Student: How does a nanobody grip a site where hydrophobic side chains from helices and strands lie beside charged groups and backbone that can form hydrogen bonds? The target is RelE, the mRNA-degrading endonuclease of an Actinomycetes RelBE toxin-antitoxin system.

Its sequence: MSESRTSGPYRVVLSSAAVRSLHKVPPRIAEALVTFAFVALADNPQRRGKRLVAEFAGLWSARRGDYRIIYEIDDEVRVVGIVRVAHRSEAYRAP

The starting nanobody: QVQLQESGGGLVQPGGSLRLSCAASGRTLSDSQVSWFRQAPGKEREFVATAILILGLAFYADSVQGRFTVSRDNAKNTVYLQMNSLKPEDTAVYYCAIPGDGDRRWGSGYWGQGTQVTVSS

Backbone model:
Amino acid sequence: MSESRTSGPYRVVLSSAAVRSLHKVPPRIAEALVTFAFVALADNPQRRGKRLVAEFAGLWSARRGDYRIIYEIDDEVRVVGIVRVAHRSEAYRAP
Amino acid sequence: QVQLQESGGGLVQPGGSLRLSCAASGRTLSDSQVSWFRQAPGKEREFVATAILILGLAFYADSVQGRFTVSRDNAKNTVYLQMNSLKPEDTAVYYCAIPGDGDRRWGSGYWGQGTQVTVSS
Repeated sequence: MSESRTSGPYRVVLSSAAVRSLHKVPPRIAEALVTFAFVALADNPQRRGKRLVAEFAGLWSARRGDYRIIYEIDDEVRVVGIVRVAHRSEAYRAP
Repeated sequence: QVQLQESGGGLVQPGGSLRLSCAASGRTLSDSQVSWFRQAPGKEREFVATAILILGLAFYADSVQGRFTVSRDNAKNTVYLQMNSLKPEDTAVYYCAIPGDGDRRWGSGYWGQGTQVTVSS
């Protein structure tokens, strides 16, 4: 079924790496970042972030304060996959 | 191998309550993100609630905020959707869903077959 490509918000999913990152962030900040992902990115992930290039091609980045949310968009199933959450100084480092 | 089964739906009068269950086999829900969706006849599927169990966070659609609550029973590997103050507009088939296996294999995930909720006088 392709009902996930119709209108409506995207389903947001956190990777295990994203969950581990959020455990290391102060609880208030982690809550704010997750709220942004489940509200703003779910609504319009293409508008809220920038497409990345080079070795990060296929990924997107959204800014929230000093933090970056790195994500993928799968339009076929209407999913926003949160790959990583990191401080801006570390957001684009290779794992 | 991973299977989800919703239950607890039924016919209820406006203002009434129901508790839906989402039971899983083949995967432990306590480390998962569990979402509830619903679909009414002739309408597109809509988001109802998400619980990010490992972080202890839950989010709700505006239309159900304050009336619906997500909870869990880890011993039974089950997530619940408590629905209070039900309205005719809540009539729909309710589905639970979890992410697919592995990181960055987002796919459609795993979905139950749904349970019907009908709110009618």

Tutor: Each substitution has to be weighed for both shape and polarity. All structures and outcomes here are computed, with nothing measured in a lab. Residues are numbered sequentially along each chain, not by an antibody scheme, and each round is compared with the running best, initially the starting design.

Student: What does Q33L in CDR1 do?

Tutor: It is predicted to impair binding. The binder's Gln33 hydrogen-bonds to the backbone of target Val12 and Leu14, which a leucine side chain cannot do. That is the likely cost, though the variant's placement is uncertain.

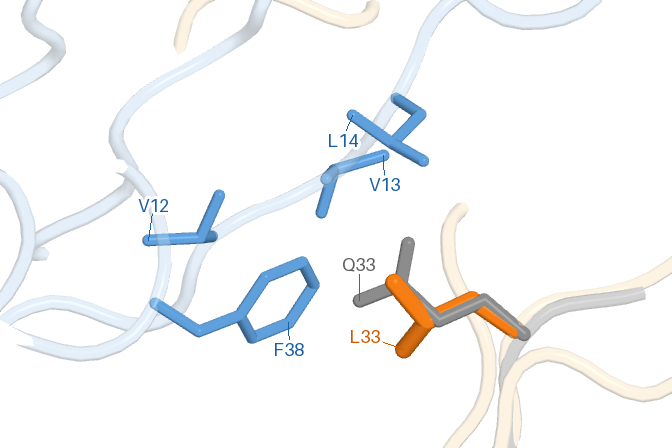
Q33L laid onto the earlier pose, with the old side chain gray, the new one orange, and target Val12, Val13, Leu14 and Phe38 blue. Dashes in these pictures mark polar contacts in a single prediction; the text goes by what most predictions agree on, which may be fewer bonds.

Student: And L57N in CDR2?

Tutor: Predicted affinity falls. The binder's Leu57 rests against target Val34, and polar asparagine probably suits that greasy surface less well. No reliable pose shows where it goes.

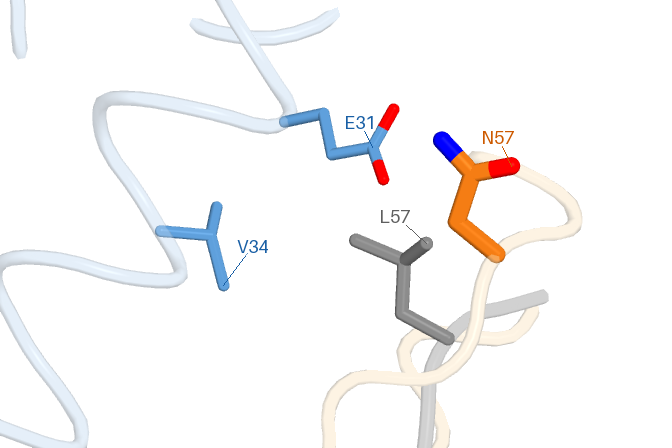
L57N beside target Glu31 and Val34.

Student: What about R104L in CDR3?

Tutor: It ranks worse. The binder's Arg104 forms a salt bridge with target Glu72 and lies against Val83. Losing the charge pair plausibly matters, but the new complex is too uncertain to inspect.

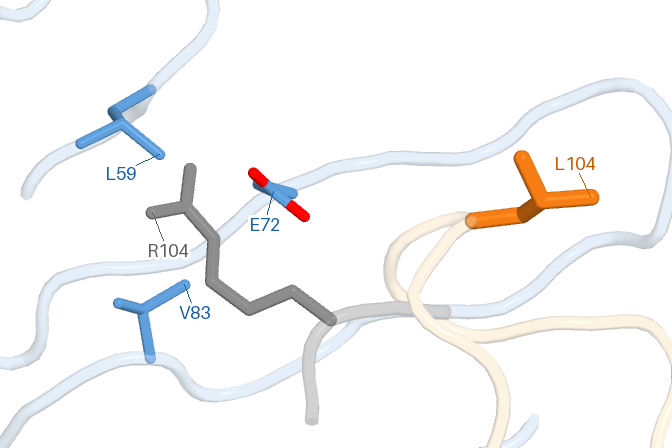
R104L laid onto the earlier pose, with target Leu59, Glu72 and Val83.

Student: How does I52W in CDR2 fare?

Tutor: It is a poorer predicted binder. The binder's Ile52 nestles against target Leu14 and Val34. Tryptophan may be too bulky for that space, although there is no dependable pose to confirm crowding.

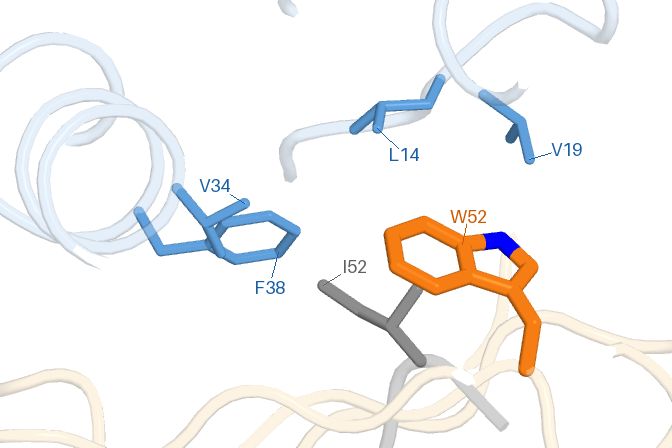
I52W among target Leu14, Val19, Val34 and Phe38.

Student: Back in CDR1, what about Q33P?

Tutor: This ranks worse, with no trustworthy placement. Like leucine, proline lacks the amide with which glutamine reaches the target backbone, so both results suggest those hydrogen bonds matter. Proline may also constrain the loop.

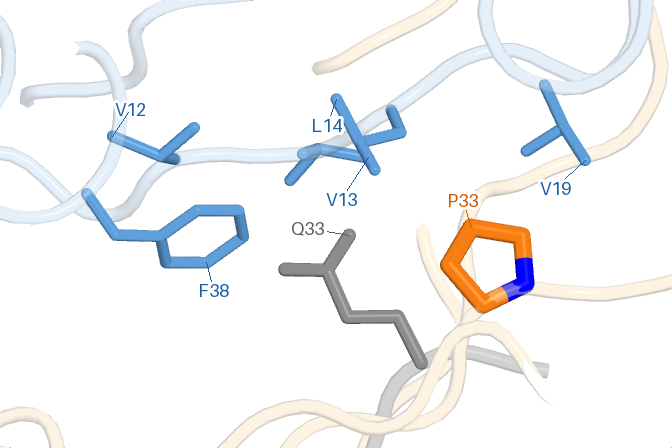
Q33P near target Val12, Val13 and Leu14.

Student: What comes of F59R in CDR2?

Tutor: Predicted affinity drops. The binder's Phe59 covers target Val34 and Thr35, and a flexible, charged side chain is probably a poor replacement for its ring. Arginine's own contacts remain unresolved.

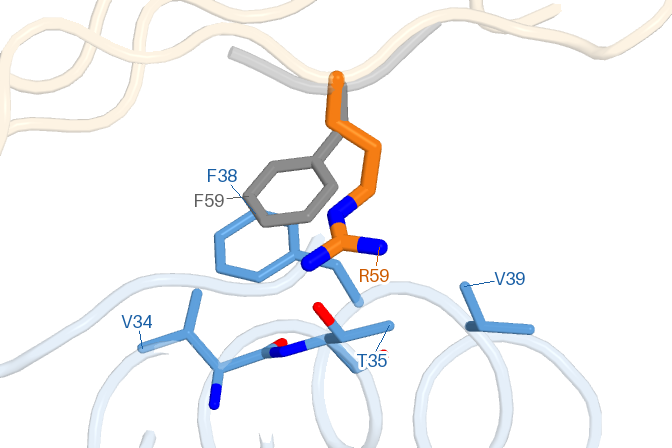
F59R laid onto the earlier pose, with target Val34, Thr35 and Phe38.

Student: And L57W in the same loop?

Tutor: It ranks about the same, so leucine stays. Tryptophan keeps the contact with target Val34 and adds Ala30 and Glu31. Taken with asparagine, this suggests the position needs nonpolar surface but gains little from more of it.

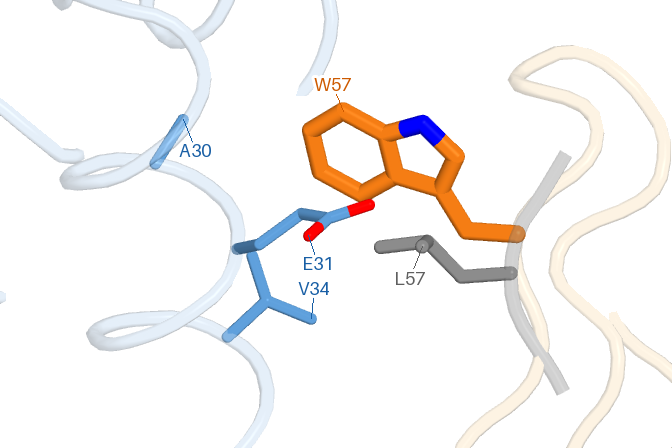
L57W with target Ala30, Glu31 and Val34.

Student: What does I52L do?

Tutor: Predicted binding is essentially unchanged, and the start remains the running best. Leucine retains target Leu14 and Val34, and both it and the binder's Phe59 now reach target Phe38. A side chain of isoleucine's size seems to fit where tryptophan does not.

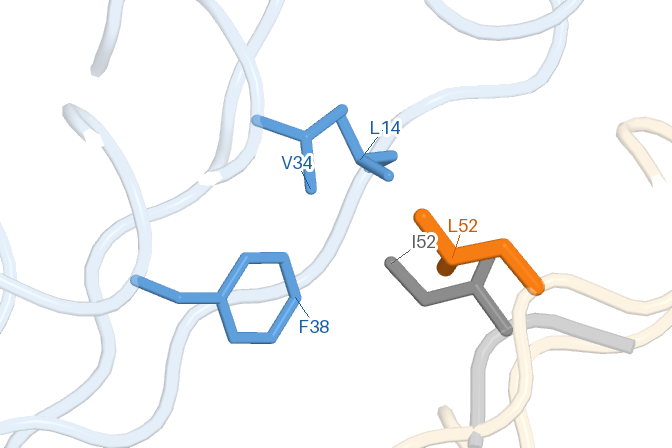
I52L with target Leu14, Val34 and Phe38.

Student: How about L55A, also in CDR2?

Tutor: Predicted affinity rises sharply, making this the running best. The binder's Leu55 leans on target His23, whereas alanine has no steady contact at this stage. The pose shifts, bringing binder Phe59 against target Phe38 and adding packing between binder Arg104 and target Glu72. Removing bulk may let the rest of the interface settle.

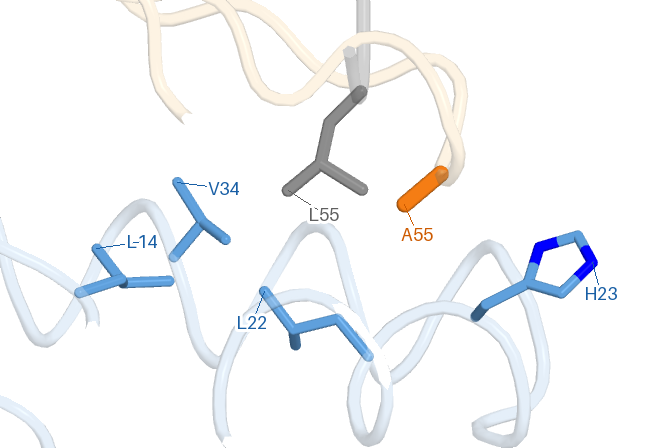
L55A with target Leu14, Leu22, His23 and Val34.

Student: On that background, what does G109Y in CDR3 do?

Tutor: It is predicted to improve binding and is carried forward. Glycine has no lasting contact, and tyrosine only grazes target Arg11 and Val13. Such light contact does not fully explain the gain.

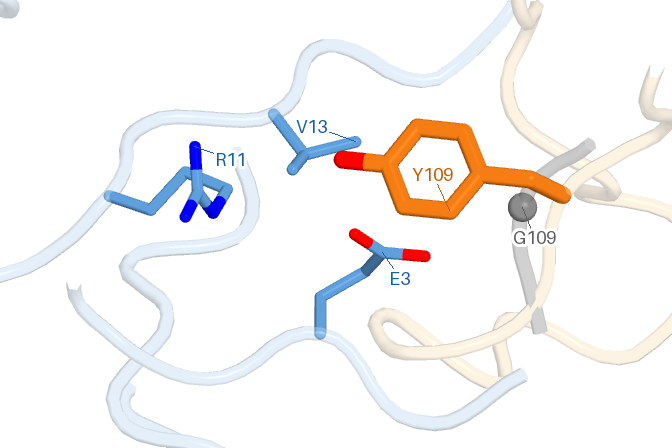
G109Y near target Glu3, Arg11 and Val13.

Student: And D101E in that loop?

Tutor: The ranking hardly moves, so aspartate stays. In the running best, binder Asp101 hydrogen-bonds to target Ser16, while the longer glutamate finds no steady partner. That bond appears dispensable.

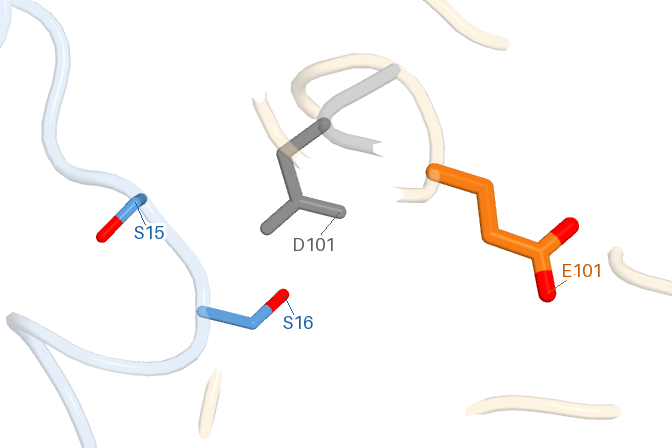
D101E near target Ser15 and Ser16.

Student: What happens with I54G in CDR2?

Tutor: Predicted affinity is about level, and the substitution is not kept. The binder's Ile54 sits against target Leu22 and His23, contacts that glycine gives up. Because the variant adopts a different pose, this round says little about their worth in the earlier one.

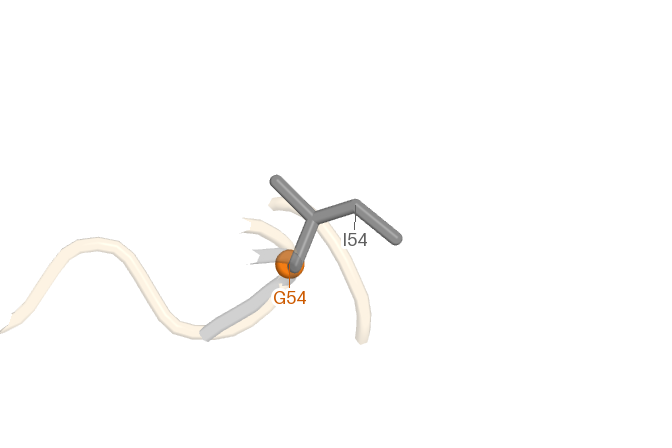
I54G, with the old binder laid onto the new pose and no target residue close enough to draw.

Student: What about F59M?

Tutor: It is a far poorer predicted binder. The binder's Phe59 now spans target Val34 and Phe38, but methionine holds only Phe38. Binder Ile52 also loses target Leu14, so the ring may support the whole hydrophobic cluster.

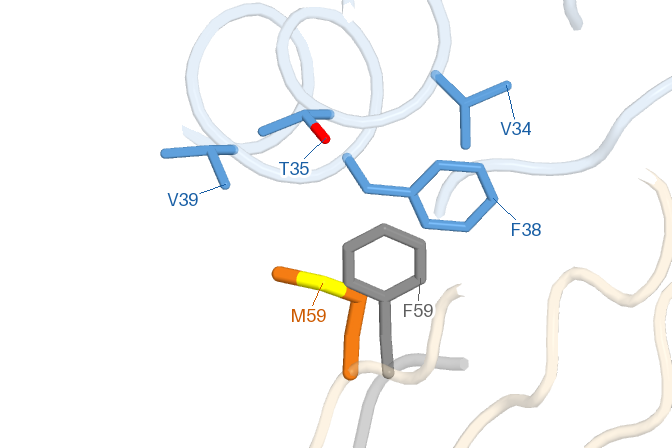
F59M with target Val34, Thr35, Phe38 and Val39.

Student: How does S32Y in CDR1 fare?

Tutor: It ranks better and joins the running best. Serine merely brushes target Val19, whereas tyrosine lies against target Ser16. The larger side chain probably fills space that serine cannot reach.

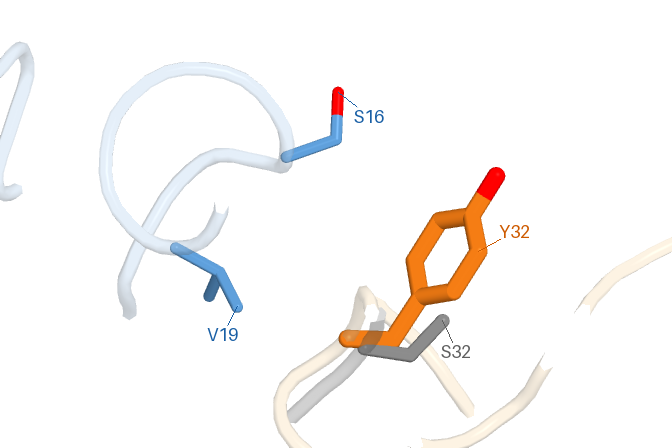
S32Y with target Ser16 and Val19.

Student: And W106F in CDR3?

Tutor: That is predicted to impair binding. The binder's Trp106 contacts target Val13, Ser15, Val79, Gly81, Ile82 and Val83, and both touches and hydrogen-bonds to Glu72. Phenylalanine keeps much of this but loses Val79, Val83 and the hydrogen bond. Tryptophan's broader ring and its NH donor may both count.

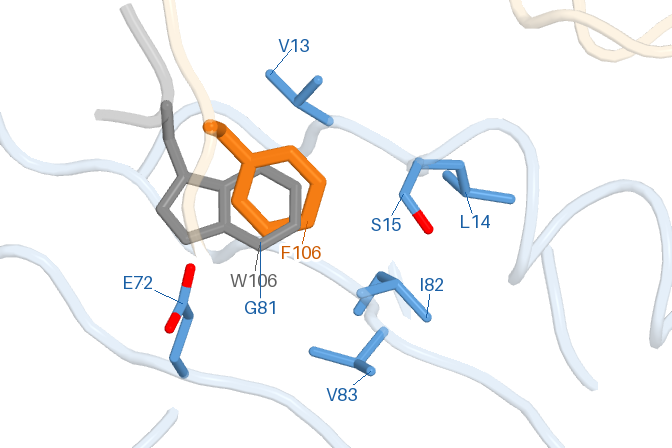
W106F with target Val13, Ser15, Glu72, Gly81, Ile82 and Val83.

Student: What about W106D?

Tutor: Predicted affinity falls steeply. Aspartate holds none of tryptophan's contacts, the pose shifts, and binder Tyr32 comes off target Ser16. A small negative group probably suits neither the nonpolar surface nor the target's acidic Glu72.

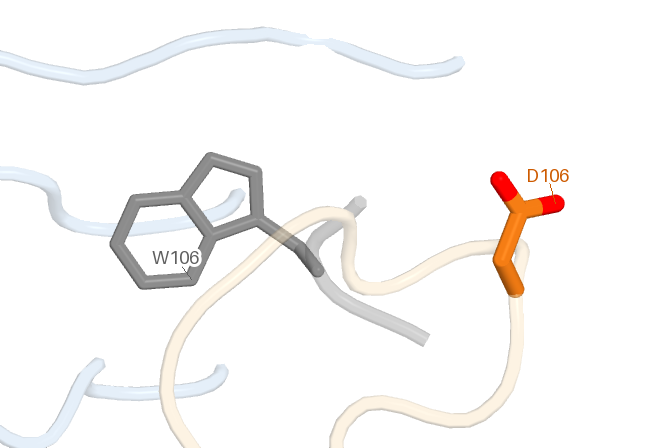
W106D, with the old binder laid onto the new pose and no target residue near enough to draw.

Student: What does P99L in CDR3 do?

Tutor: It ranks worse. Both proline and leucine lie against target Val13, so the contacts do not explain the difference. Proline's rigidity may help shape the loop.

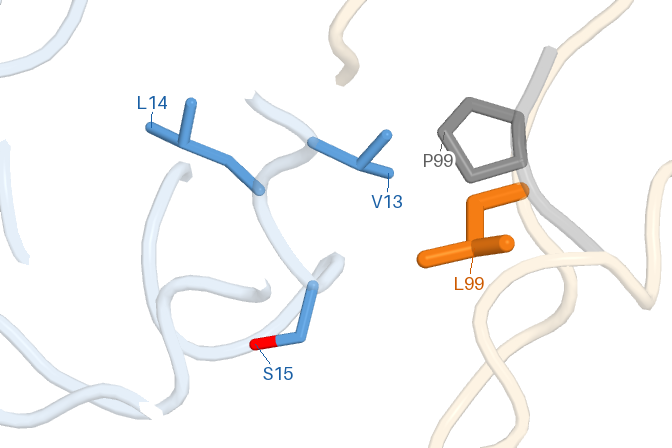
P99L with target Val13, Leu14 and Ser15.

Student: How about F59Y?

Tutor: It is a poorer predicted binder. Tyrosine keeps target Phe38 but loses Val34, despite adding only a hydroxyl. Together with arginine and methionine, it suggests a preference for a wholly nonpolar aromatic ring.

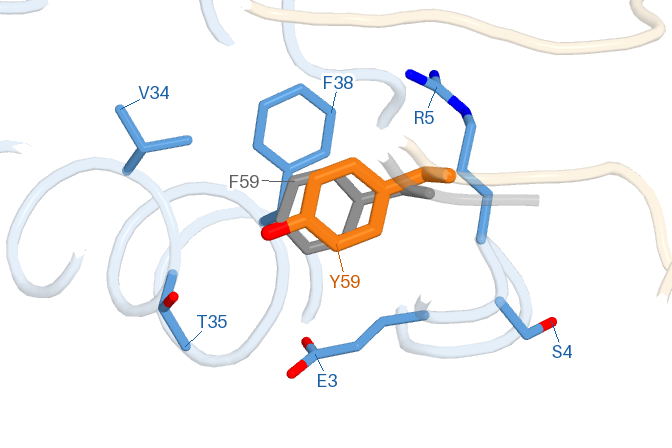
F59Y with target residues including Val34, Thr35 and Phe38.

Student: And Y109R in CDR3?

Tutor: Predicted affinity falls. In the running best, binder Tyr109 now hydrogen-bonds to target Arg11. Arginine loses that bond and only skims target Val13, and its positive charge may also be unwelcome near Arg11.

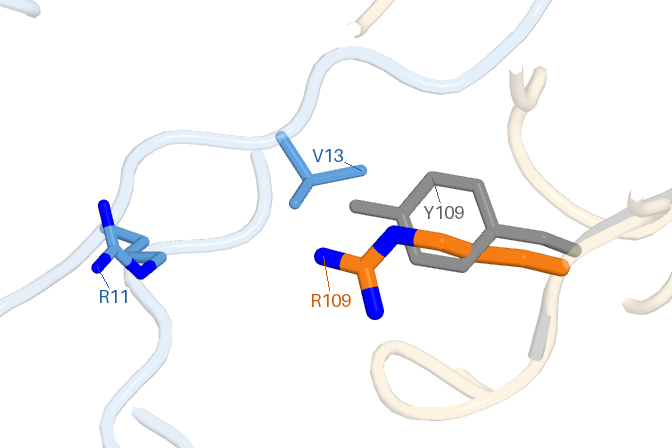
Y109R with target Arg11 and Val13.

Student: Which design is best overall?

Tutor: The one carrying L55A, G109Y and S32Y. It ranks far better than the start, and its interface is predicted with confidence.

Its sequence: QVQLQESGGGLVQPGGSLRLSCAASGRTLSDYQVSWFRQAPGKEREFVATAILIAGLAFYADSVQGRFTVSRDNAKNTVYLQMNSLKPEDTAVYYCAIPGDGDRRWGSYYWGQGTQVTVSS

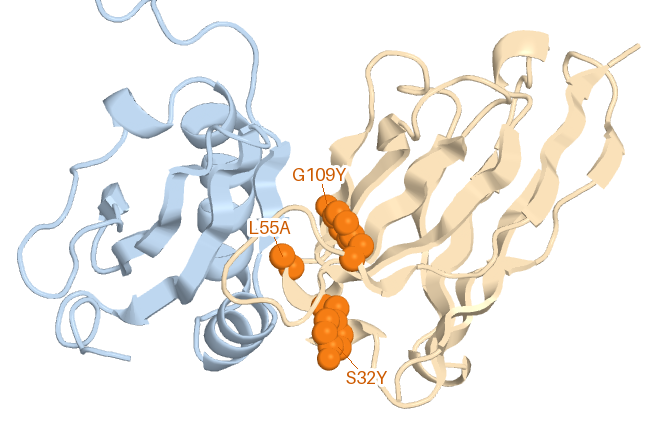
The whole final complex, with the target pale blue, the binder pale orange, and side chains that differ from the start as orange spheres.

Student: So what does this target want from a binder?

Tutor: The predictions favor two hydrophobic anchors. In CDR2, the binder's Phe59, a medium aliphatic residue at 52 and a nonpolar one at 57 together cover target Leu14, Val34 and Phe38, with small alanine preferred to leucine at 55. In CDR3, Trp106 spreads across the target's strands and hydrogen-bonds to its Glu72, while binder Pro99 rests on target Val13.

Around those anchors, they favor binder Gln33 for bonding to the target backbone, Tyr32 against target Ser16, and Tyr109 beside target Arg11. Binder Arg104 is preferred to leucine in the starting design, though its salt bridge is not among the final contacts.

They disfavor removing the amide at binder position 33, tryptophan's bulk at 52, a small polar residue at 57, and charge at 59, 106 or 109. Even close aromatic replacements for Phe59 and Trp106 lower predicted affinity, so those two rings are best kept as they are.